Computed effects of substitutions in a 75-residue minibinder against EngB

The target was the probable GTP-binding protein EngB from Cardinium; the sequence used may be one domain of it.

Target sequence: MKIHSVRLVSSSARYQACPREARPEVAFIGRSNVGKSSLINALLQRKQLARVSKMPGKTKLIHHFLVNNQIYFVDLPGYGWAQVGRATKIQWEKMLQSYLLYRPNMVTVFLLMDAKIGLQSIDLGCIGWLGVHRIPFVIVLTKADKKNKRVVQKHYMALTATLQEDWATIPPIFMVSAHDRVGLENLLDYIQMVTQSQKGD

Starting binder sequence: MEEEFKKIEERFKKLYKKLKEKGASEQLLNLLKALFFHVLMFYERVKKGEISEEKYKRSRKILENALDYLEKKLK

Co-folded model of the target and the binder:
């Protein structure tokens, strides 16, 4: 997939306020500091586009980026954010869940995990929730830099082993590095394939 | 629908194994797995009555096209 144009078209507090145009979209979710903004910027070949989600007052919004005037890349709020008390965390999780369950345009979810840290219990909880609700997703191991190859492979193997305990068919796992620009074309090819048939139908 | 899904599941498994034995790249194998997983999730949601068949049929067609292409290249 070649990127020709990108613009931020919406920042929404609720799933119902997301753009109404029937464009296919792919959504990105992960814990804070997993490298989500860096990955989105690297995929879109833009330096500051996804920086909006880190600005004060913008961290809990759904950001729609229109790509090639055809599809949306959707930057969802991170999960596991419980710094400001339980009420805030619960409300944020309900908004995220509503998007994932009810957004008709959403084609697949990219669940980002830091390859250097490995699987954490909140990530496993999110994986289980997506599986129970049969939401299509892929796991993306971020920061899979060449200099960390041994640690990354160790965490990849541990993740696969853990998933095999509960999954007959484990979710697919992509390894990417925004820094080394590794695995990015593989993700863009996947996105193109799952969104491209919308034009011919 | 269950019969169609079982057929494409068997096609996917057969081709995936053959591509792996022939040394296909990790990138290609993982892409094919991702397309199959996409079909599987929509199939299961349709079985639960949560979505219409359109999303499942579309995802299945995407996978079928990929399988058709790769099977042809192995000839």
């Amino acid at each position: 997939m070649k990127i020709h144009s990108v613009r931020l078209v919406s920042s929404s507090a609720r799933y119902q306020a997301c753009p109404r145009e029937a464009r296919p979209e792919v959504a990105f979710i992960g814990r804070s500091n997993v490298g989500k903004s860096s990955l989105i910027n690297a995929l879109l070949q833009r330096k500051q586009l996804a920086r909006v989600s880190k600005m004060p007052g913008k961290t809990k919004l759904i950001h729609h980026f229109l790509v090639n005037n055809q599809i949306y890349f959707v930057d969802l709020p991170g999960y596991g954010w419980a710094q400001v008390g339980r009420a805030t965390k619960i409300q944020w999780e309900k908004m995220l869940q509503s998007y994932l369950l009810y957004r008709p345009n959403m084609v697949t979810v990219f669940l980002l995990m830091d390859a250097k840290i490995g699987l954490q219990s909140i990530d496993l909880g999110c994986i289980g929730w997506l599986g129970v609700h049969r939401i299509p997703f892929v796991i993306v191991l971020t920061k899979a830099d060449k200099k960390n190859k041994r640690v990354v492979q160790k965490h990849y193997m541990a993740l696969t082993a853990t998933l095999q305990e509960d999954w007959a068919t484990i979710p697919p796992i992509f390894m990417v590095s925004a820094h080394d620009r590794v695995g990015l074309e593989n993700l863009l090819d996947y996105i193109q394939m799952v969104t491209q048939s919308q034009k011919g139908d | 629908m269950e019969e169609e899904f079982k057929k494409i599941e068997e096609r996917f498994k057969k081709l995936y194994k053959k591509l792996k034995e022939k040394g296909a790249s990790e990138q290609l194998l993982n892409l094919l797995k991702a397309l199959f997983f996409h079909v599987l999730m929509f199939y299961e949601r349709v079985k639960k009555g949560e979505i219409s068949e359109e999303k499942y049929k579309r995802s299945r067609k995407i996978l079928e096209n990929a399988l058709d292409y790769l099977e042809k290249k192995l000839k």

All structures and binding outcomes reported here were computed by a model, not measured.

1. Candidate 1 carried the single substitution H38F, in the binder's second helix. It was more likely to bind than the starting design, by the model, and became the parent. His38 had packed against the target's Val107, Pro136 and Val194, and its side chain had hydrogen-bonded to the backbone of Val107. Phe38 gave up that bond but kept all three neighbors and added Thr108. Elsewhere, binder Glu50 formed a salt bridge with target Arg134. An apolar ring probably suits this largely apolar patch better than imidazole.

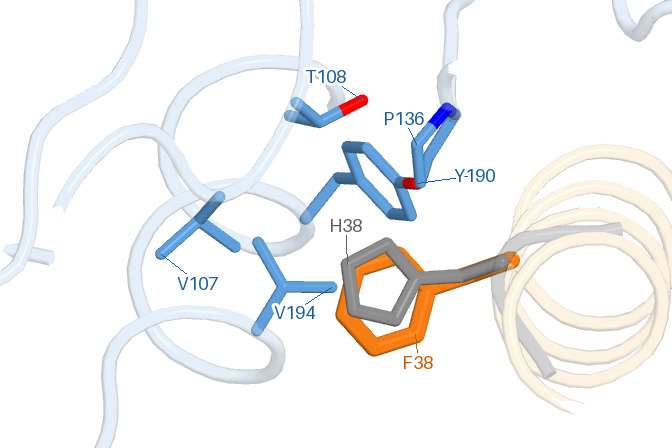
H38F with target residues Val107, Thr108, Pro136, Tyr190 and Val194; the old side chain is gray, the new one orange and the target's residues blue. Throughout, dashed lines are the polar contacts of just the one model drawn; the text follows the consensus of the predictions, so the two can differ.

2. Candidate 2 tested A34Y, also in the second helix. Predicted affinity decreased, and the parent was retained. Ala34 had sat against target residues Pro172, Phe174 and Tyr190. Tyr34 appeared in a different binding pose, packing on Phe137, Thr169, Ile170, Pro171 and Pro172, with a side-chain hydrogen bond to the backbone of Phe137. The new contacts did not compensate, perhaps because the much larger side chain could not be housed in the original arrangement.

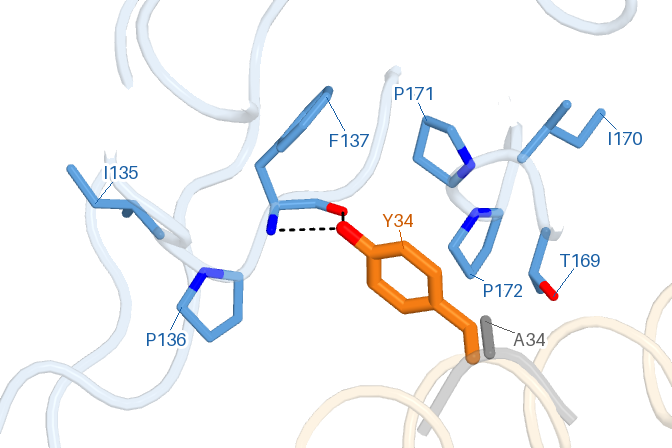
A34Y, with the old binder laid onto the new pose, near target residues Phe137, Thr169, Ile170, Pro171 and Pro172.

3. Candidate 3 replaced a leucine with arginine: L35R. It was far less likely to bind, by the model, and was not carried forward. In the parent, Leu35 packed on Tyr190 and Met193 of a target helix. With Arg35 the model gave no reliable placement of the binder, so no new contacts can be described. A positive charge is probably a poor replacement for an apolar side chain at this spot.

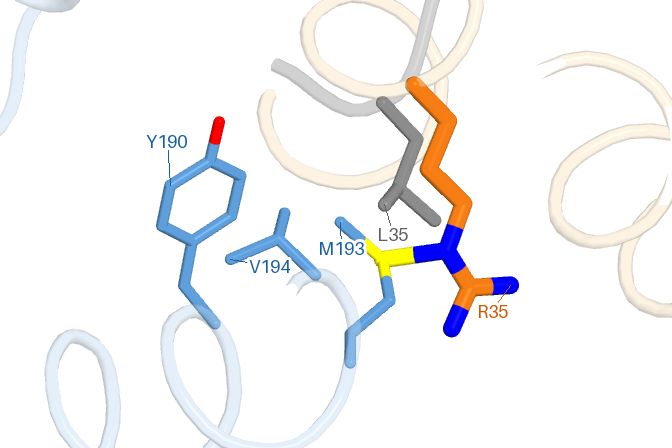
L35R with target residues Tyr190, Met193 and Val194.

4. Candidate 4 carried M41Y alone. It underperformed the parent by a large margin in silico, and Met41 was kept. Met41 had packed on the target's Arg134 and Pro136, in a loop. The tyrosine variant had no trustworthy pose, so its contacts cannot explain the loss. One possibility is that the polar hydroxyl was poorly accommodated there.

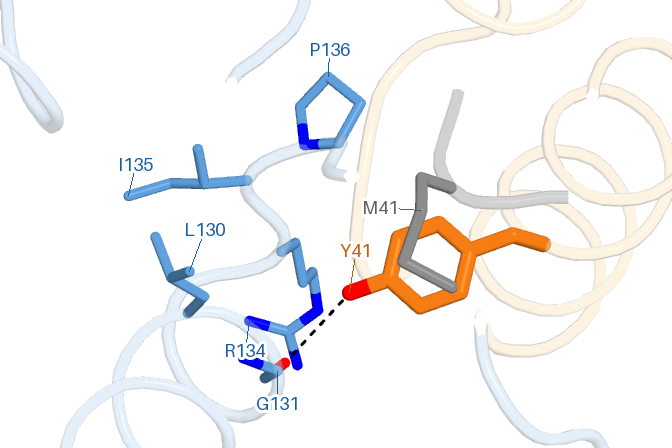
M41Y with target residues Leu130, Gly131, Arg134, Ile135 and Pro136.

5. Candidate 5 combined L31M, R45W, K61Y and N65A. It was predicted to bind much more weakly than the parent, which stayed in place. Met31 kept Leu31's contacts with Tyr190 and Met193 and added Asp189, while Trp45 still packed on Arg134, as Arg45 had. In the third helix, Tyr61 gained Gln198 and Ala65 made only a loose contact with Gln196. The binder shifted, however: Phe36 lost Thr169, Phe37 exchanged Phe137 for Thr169, and Phe38 exchanged Val107 for Phe137 and Val138. The displaced phenylalanines may account for the loss, but no single substitution can be blamed.

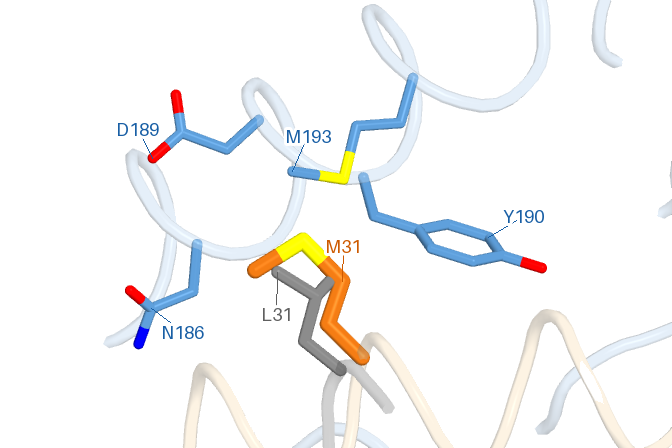
L31M with target residues Asn186, Asp189, Tyr190 and Met193.

6. Candidate 6 combined L31N, R45V, R58W and N65Y. Again the predicted affinity decreased greatly, and the parent was unchanged. Leu31 had packed on Tyr190 and Met193, and Arg45 on Arg134; Arg58 and Asn65 had no steady target contact. None of the four replacements could be placed with confidence. Polar Asn31 may be less suited than leucine to its apolar neighbor Met193, though the combination does not isolate that effect.

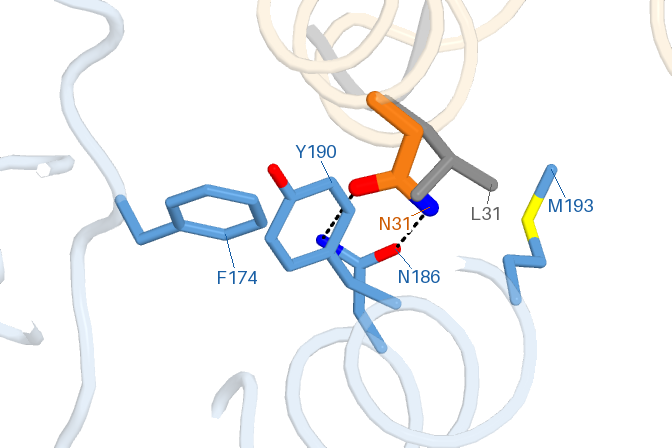
L31N with target residues Phe174, Asn186, Tyr190 and Met193.

7. Candidate 7 combined M41R, E50A, K61R and A66F. The model ranked it level with the parent, which was kept. Arg41 packed on Gly131, Arg134, Ile135, Pro136 and Trp167, and its side chain hydrogen-bonded to the backbones of Leu130, Gly131 and Ile135. Against this, it lay close to the like-charged Arg134, and E50A removed the salt bridge to that residue. Phe66 packed on Met193, whereas Arg61 only grazed Gln198. These gains and electrostatic costs may have roughly cancelled.

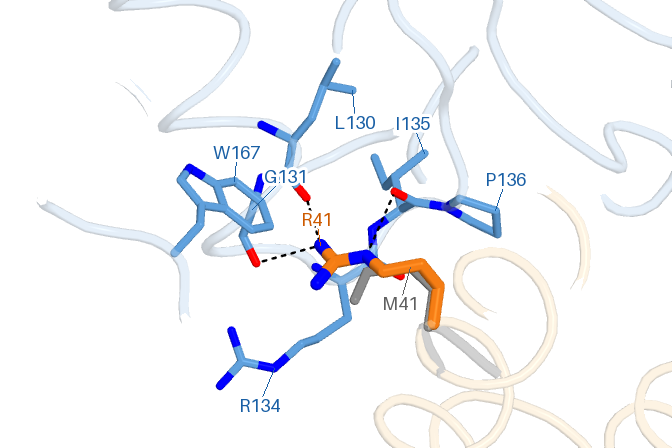
M41R with target residues Leu130, Gly131, Arg134, Ile135, Pro136 and Trp167.

8. Candidate 8 combined F37V, L40F, K55M and R58K. It was far less likely to bind than the parent, by the model, and was set aside. Phe37 had packed on Phe137, Trp167, Ile170, Pro171 and Pro172, and Leu40 on Thr169. Lys55, in the third helix, had used its side chain to hydrogen-bond to the backbone of Pro104. No dependable pose emerged for the variant. Valine offers less surface than phenylalanine and methionine cannot replace lysine's hydrogen bond, so either change may have contributed.

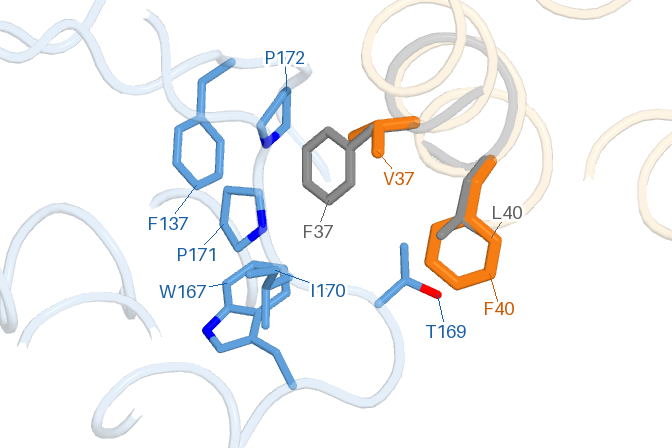
F37V and L40F, laid onto the earlier design's pose, near target residues Phe137, Trp167, Thr169, Ile170, Pro171 and Pro172.

9. Candidate 9 combined N30L, F38L, M41Y and R45W. It underperformed the parent severely in silico, so the parent stood. Several contacts actually grew: Leu30 packed on Pro172, Ile173 and Phe174, Tyr41 reached Ile135, Phe137 and Trp167, and Trp45 added Ile135 and Pro136 to Arg134. But Asn30's side-chain hydrogen bond to the backbone of Ile173 was gone, as was Gln27's backbone hydrogen bond to Asn186, and Leu38 no longer touched Val107 or Thr108. Lost polar contacts and the smaller side chain at 38 may have outweighed the added packing.

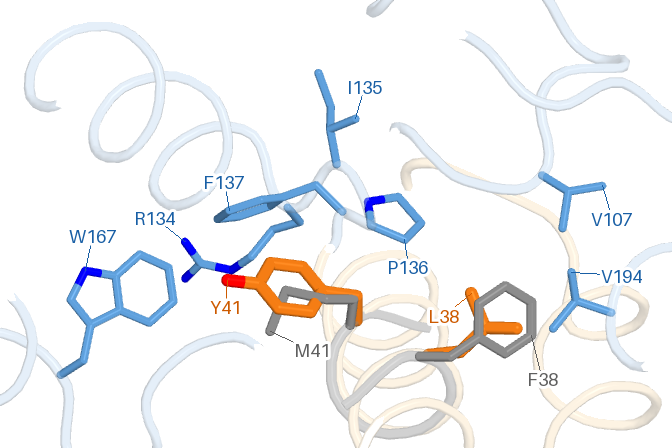
M41Y and F38L with target residues Val107, Arg134, Ile135, Pro136, Phe137, Trp167 and Val194.

10. Candidate 10 combined K33Y, V39A, M41F and R58L. It outperformed the parent in silico and took its place. Lys33 had made no steady contact; Tyr33 packed on Thr169 and Pro172, and its side chain hydrogen-bonded to the backbone of Ile170. Phe41 kept Arg134 and Pro136 and added Ile135 and Phe137. Ala39 touched nothing on the target, and Leu58 only brushed Gln196. Arg45 also gained a side-chain hydrogen bond to the backbone of Gly131. The added aromatic surface at 33 and 41 is a plausible source of the gain, but the two were not separated.

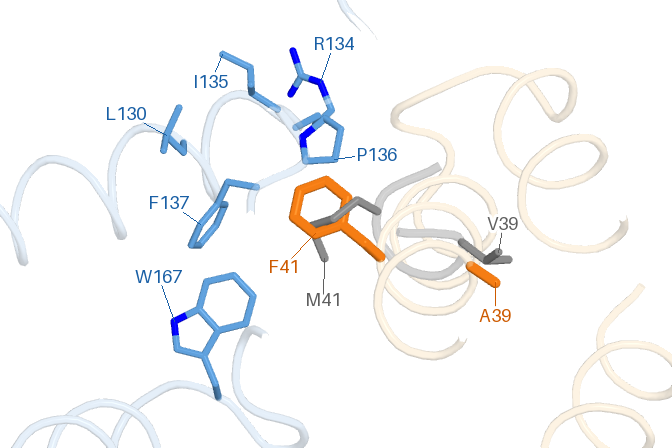
M41F and V39A with target residues Leu130, Arg134, Ile135, Pro136, Phe137 and Trp167.

11. Candidate 11 combined Q27W, F37R, L40Y and Y69H. It was predicted to bind far more weakly than the new parent and was dropped. In that parent, Gln27 packed on Asn186 and hydrogen-bonded to it through its own backbone, Phe37 lay against Trp167, Thr169, Ile170, Pro171 and Pro172, and Leu40 touched Thr169. Tyr69 had no steady contact. The variant's position on the target was unresolved. Arginine's charge probably fits poorly among Phe37's mostly apolar neighbors.

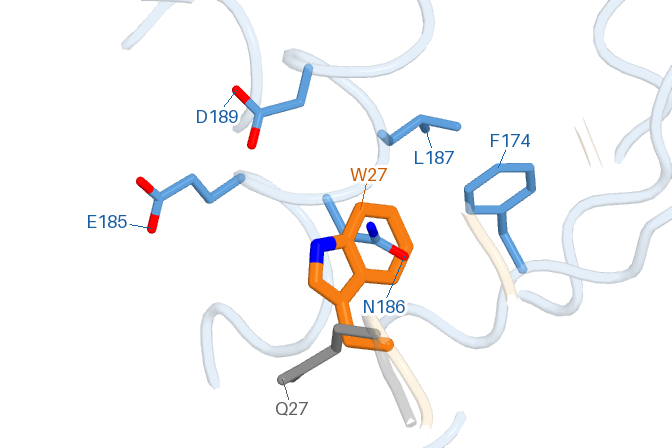
Q27W, laid onto the earlier design's pose, near target residues Phe174, Glu185, Asn186, Leu187 and Asp189.

12. Candidate 12 combined F36Y, F38L, R45W and L58D. Predicted affinity decreased, and the parent remained. Tyr36 kept only the slight contact with Thr169 that Phe36 had. Leu38 held Pro136 and Val194 but lost Val107. Trp45 still packed on Arg134 but lacked Arg45's hydrogen bond to the backbone of Gly131, and Asp58 merely skimmed Gln198. A regained salt bridge between Glu50 and Arg134 did not offset the decline, which may reflect the reduced contacts at 38 and 45.

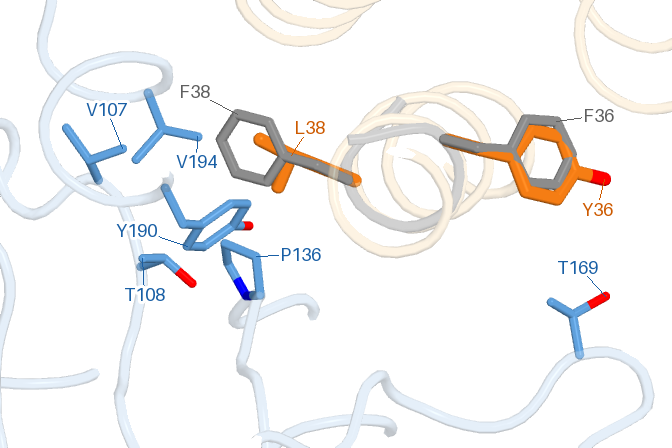
F38L and F36Y with target residues Val107, Thr108, Pro136, Thr169, Tyr190 and Val194.

13. Candidate 13 combined Y33F, F37W, F38Y and F41E. It was much less likely to bind, by the model, and the parent was retained. All four parent residues had packed on the target, Tyr33 also hydrogen-bonding to the backbone of Ile170. No convincing bound arrangement was found for the variant. Charged Glu41 would replace an aromatic ring that had lain near Ile135, Pro136 and Phe137, a likely mismatch, although its share of the loss is unknown.

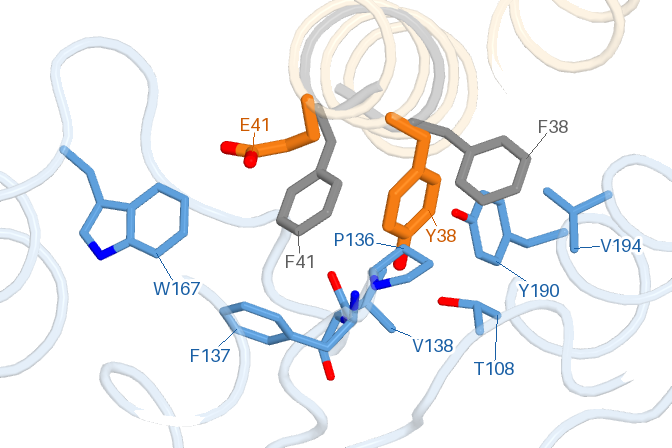
F41E and F38Y, laid onto the earlier design's pose, near target residues Pro136, Phe137, Val138, Trp167 and Val194.

14. Candidate 14 carried K61R alone, in the third helix. Predicted binding was essentially unchanged, and Lys61 was kept. Lysine had no steady target contact, and Arg61 made only a glancing one with Gln198. Both side chains are positively charged, and neither appears to matter much to the interface.

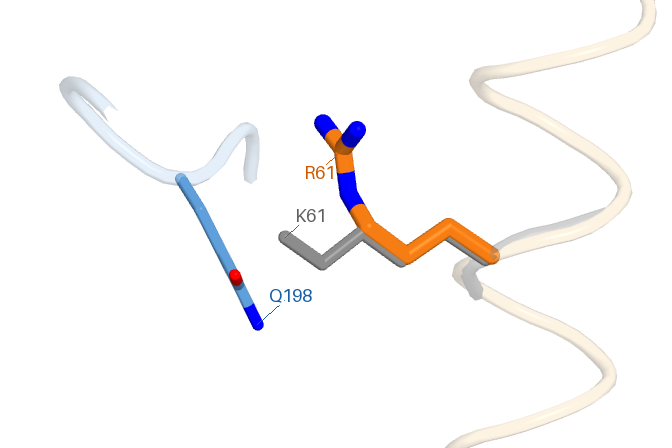
K61R with target residue Gln198.

15. Candidate 15 combined L35W, F41A, F42M and I62M. It was predicted to bind more weakly than the parent, which was unchanged. Trp35 retained Tyr190 and Met193, but Ala41 kept only Pro136, losing Arg134, Ile135 and Phe137. Met42 touched Pro136 and Gln198 lightly, and Met62 exchanged Val194 for Ser197. Arg45 also lost its hydrogen bond to Gly131. The small alanine probably leaves much of the surface around position 41 uncovered.

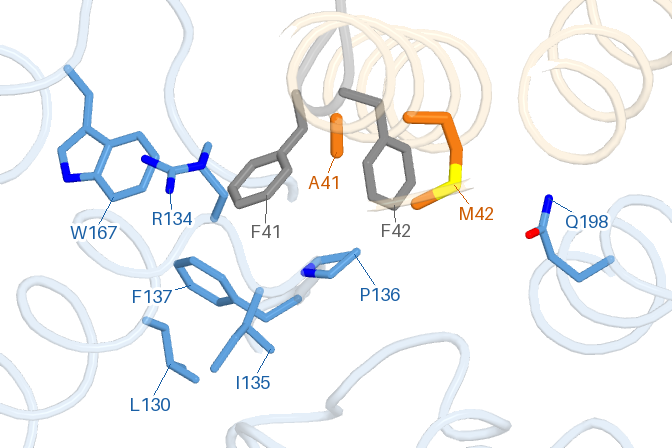
F41A and F42M with target residues Arg134, Ile135, Pro136, Phe137 and Gln198.

16. Candidate 16 combined L35W, F41Y, F42L and L58K. It underperformed the parent by a wide margin in silico and was rejected. The binder shifted, leaving Trp35 and Leu42 without steady contacts. Tyr41 held Ile135 and Pro136 but lost Arg134 and Phe137, and Lys58 only grazed Lys199. Hydrogen bonds made by Gln27, Asn30 and Arg45 disappeared. The bulk of tryptophan at 35 may have favored the shift, but the combination leaves this open.

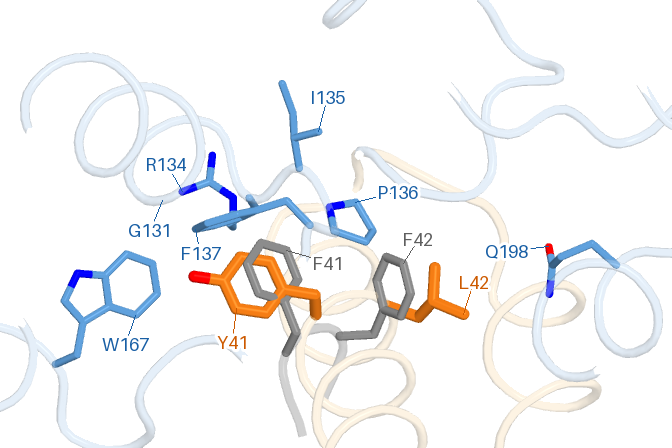
F41Y and F42L with target residues Gly131, Arg134, Ile135, Pro136, Phe137 and Gln198.

17. Candidate 17 carried N30D alone. The model rated it about equal to the parent, and Asn30 was kept. Asparagine's side-chain hydrogen bond to the backbone of Ile173 was lost, leaving Asp30 in loose contact with Ile173, Phe174 and Asn186. Ile62 gained packing on Gln196. The contacts do not clearly explain why losing the bond cost so little.

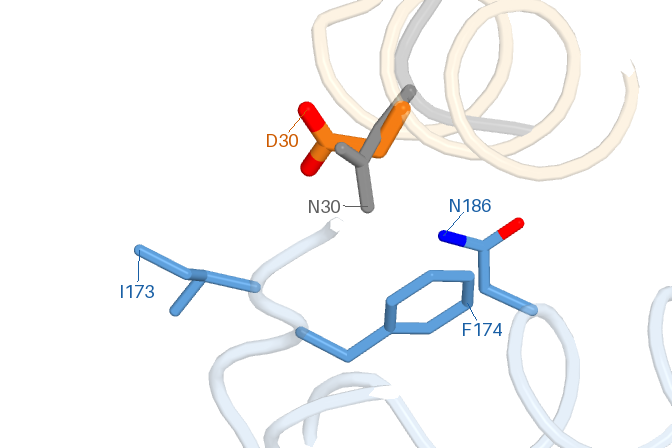
N30D with target residues Ile173, Phe174 and Asn186.

The best design overall was candidate 10, which carried H38F, K33Y, V39A, M41F and R58L relative to the start. It was predicted to bind far more tightly than the starting design, with a confidently modelled interface.

Final binder sequence: MEEEFKKIEERFKKLYKKLKEKGASEQLLNLLYALFFFALFFYERVKKGEISEEKYKLSRKILENALDYLEKKLK

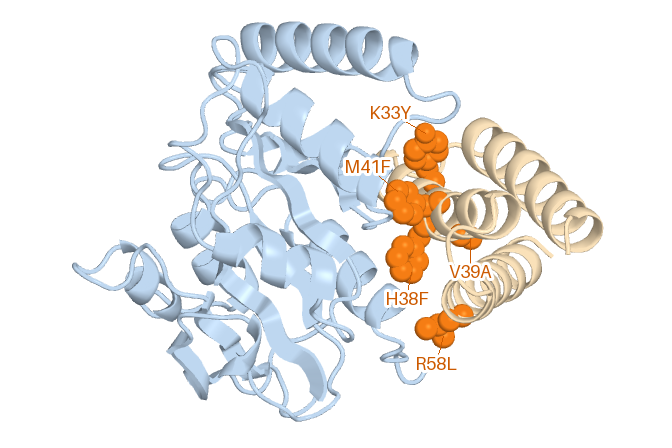
The whole final complex, with the target pale blue, the binder pale orange and the side chains that differ from the start shown as orange spheres.

What this target wants from a binder

The predictions favor a second helix with a broad apolar face. Position 38 favors phenylalanine against Val107, Pro136 and Val194: it beat histidine in a direct test, while leucine and tyrosine appeared only in losing combinations. Position 37 favors phenylalanine near Trp167 and Pro171; valine, arginine and tryptophan all accompanied large losses, though never alone. Leucine suits position 35, beside Tyr190 and Met193. Arginine there was strongly disfavored by itself, and tryptophan occurred only in weaker combinations. Position 34 is best kept small, since tyrosine lowered predicted affinity.

At position 41, phenylalanine came with a gain and tyrosine with large losses, once as a lone substitution for methionine. Arginine was tolerated in one combination, so polarity alone does not decide the matter. Tyrosine at 33 is a promising partner for Thr169, Ile170 and Pro172, but its effect was never isolated. Arginine at 45 can hydrogen-bond to Gly131, and every combination that replaced it did worse.

Positions 30 and 61 offer some freedom: aspartate and arginine, respectively, were nearly neutral. The main things to avoid are charge at position 35, bulk at 34, and changing several contacting phenylalanines at once. Added contacts are not sufficient evidence of improvement, because some variants gained packing and were still predicted to bind more weakly.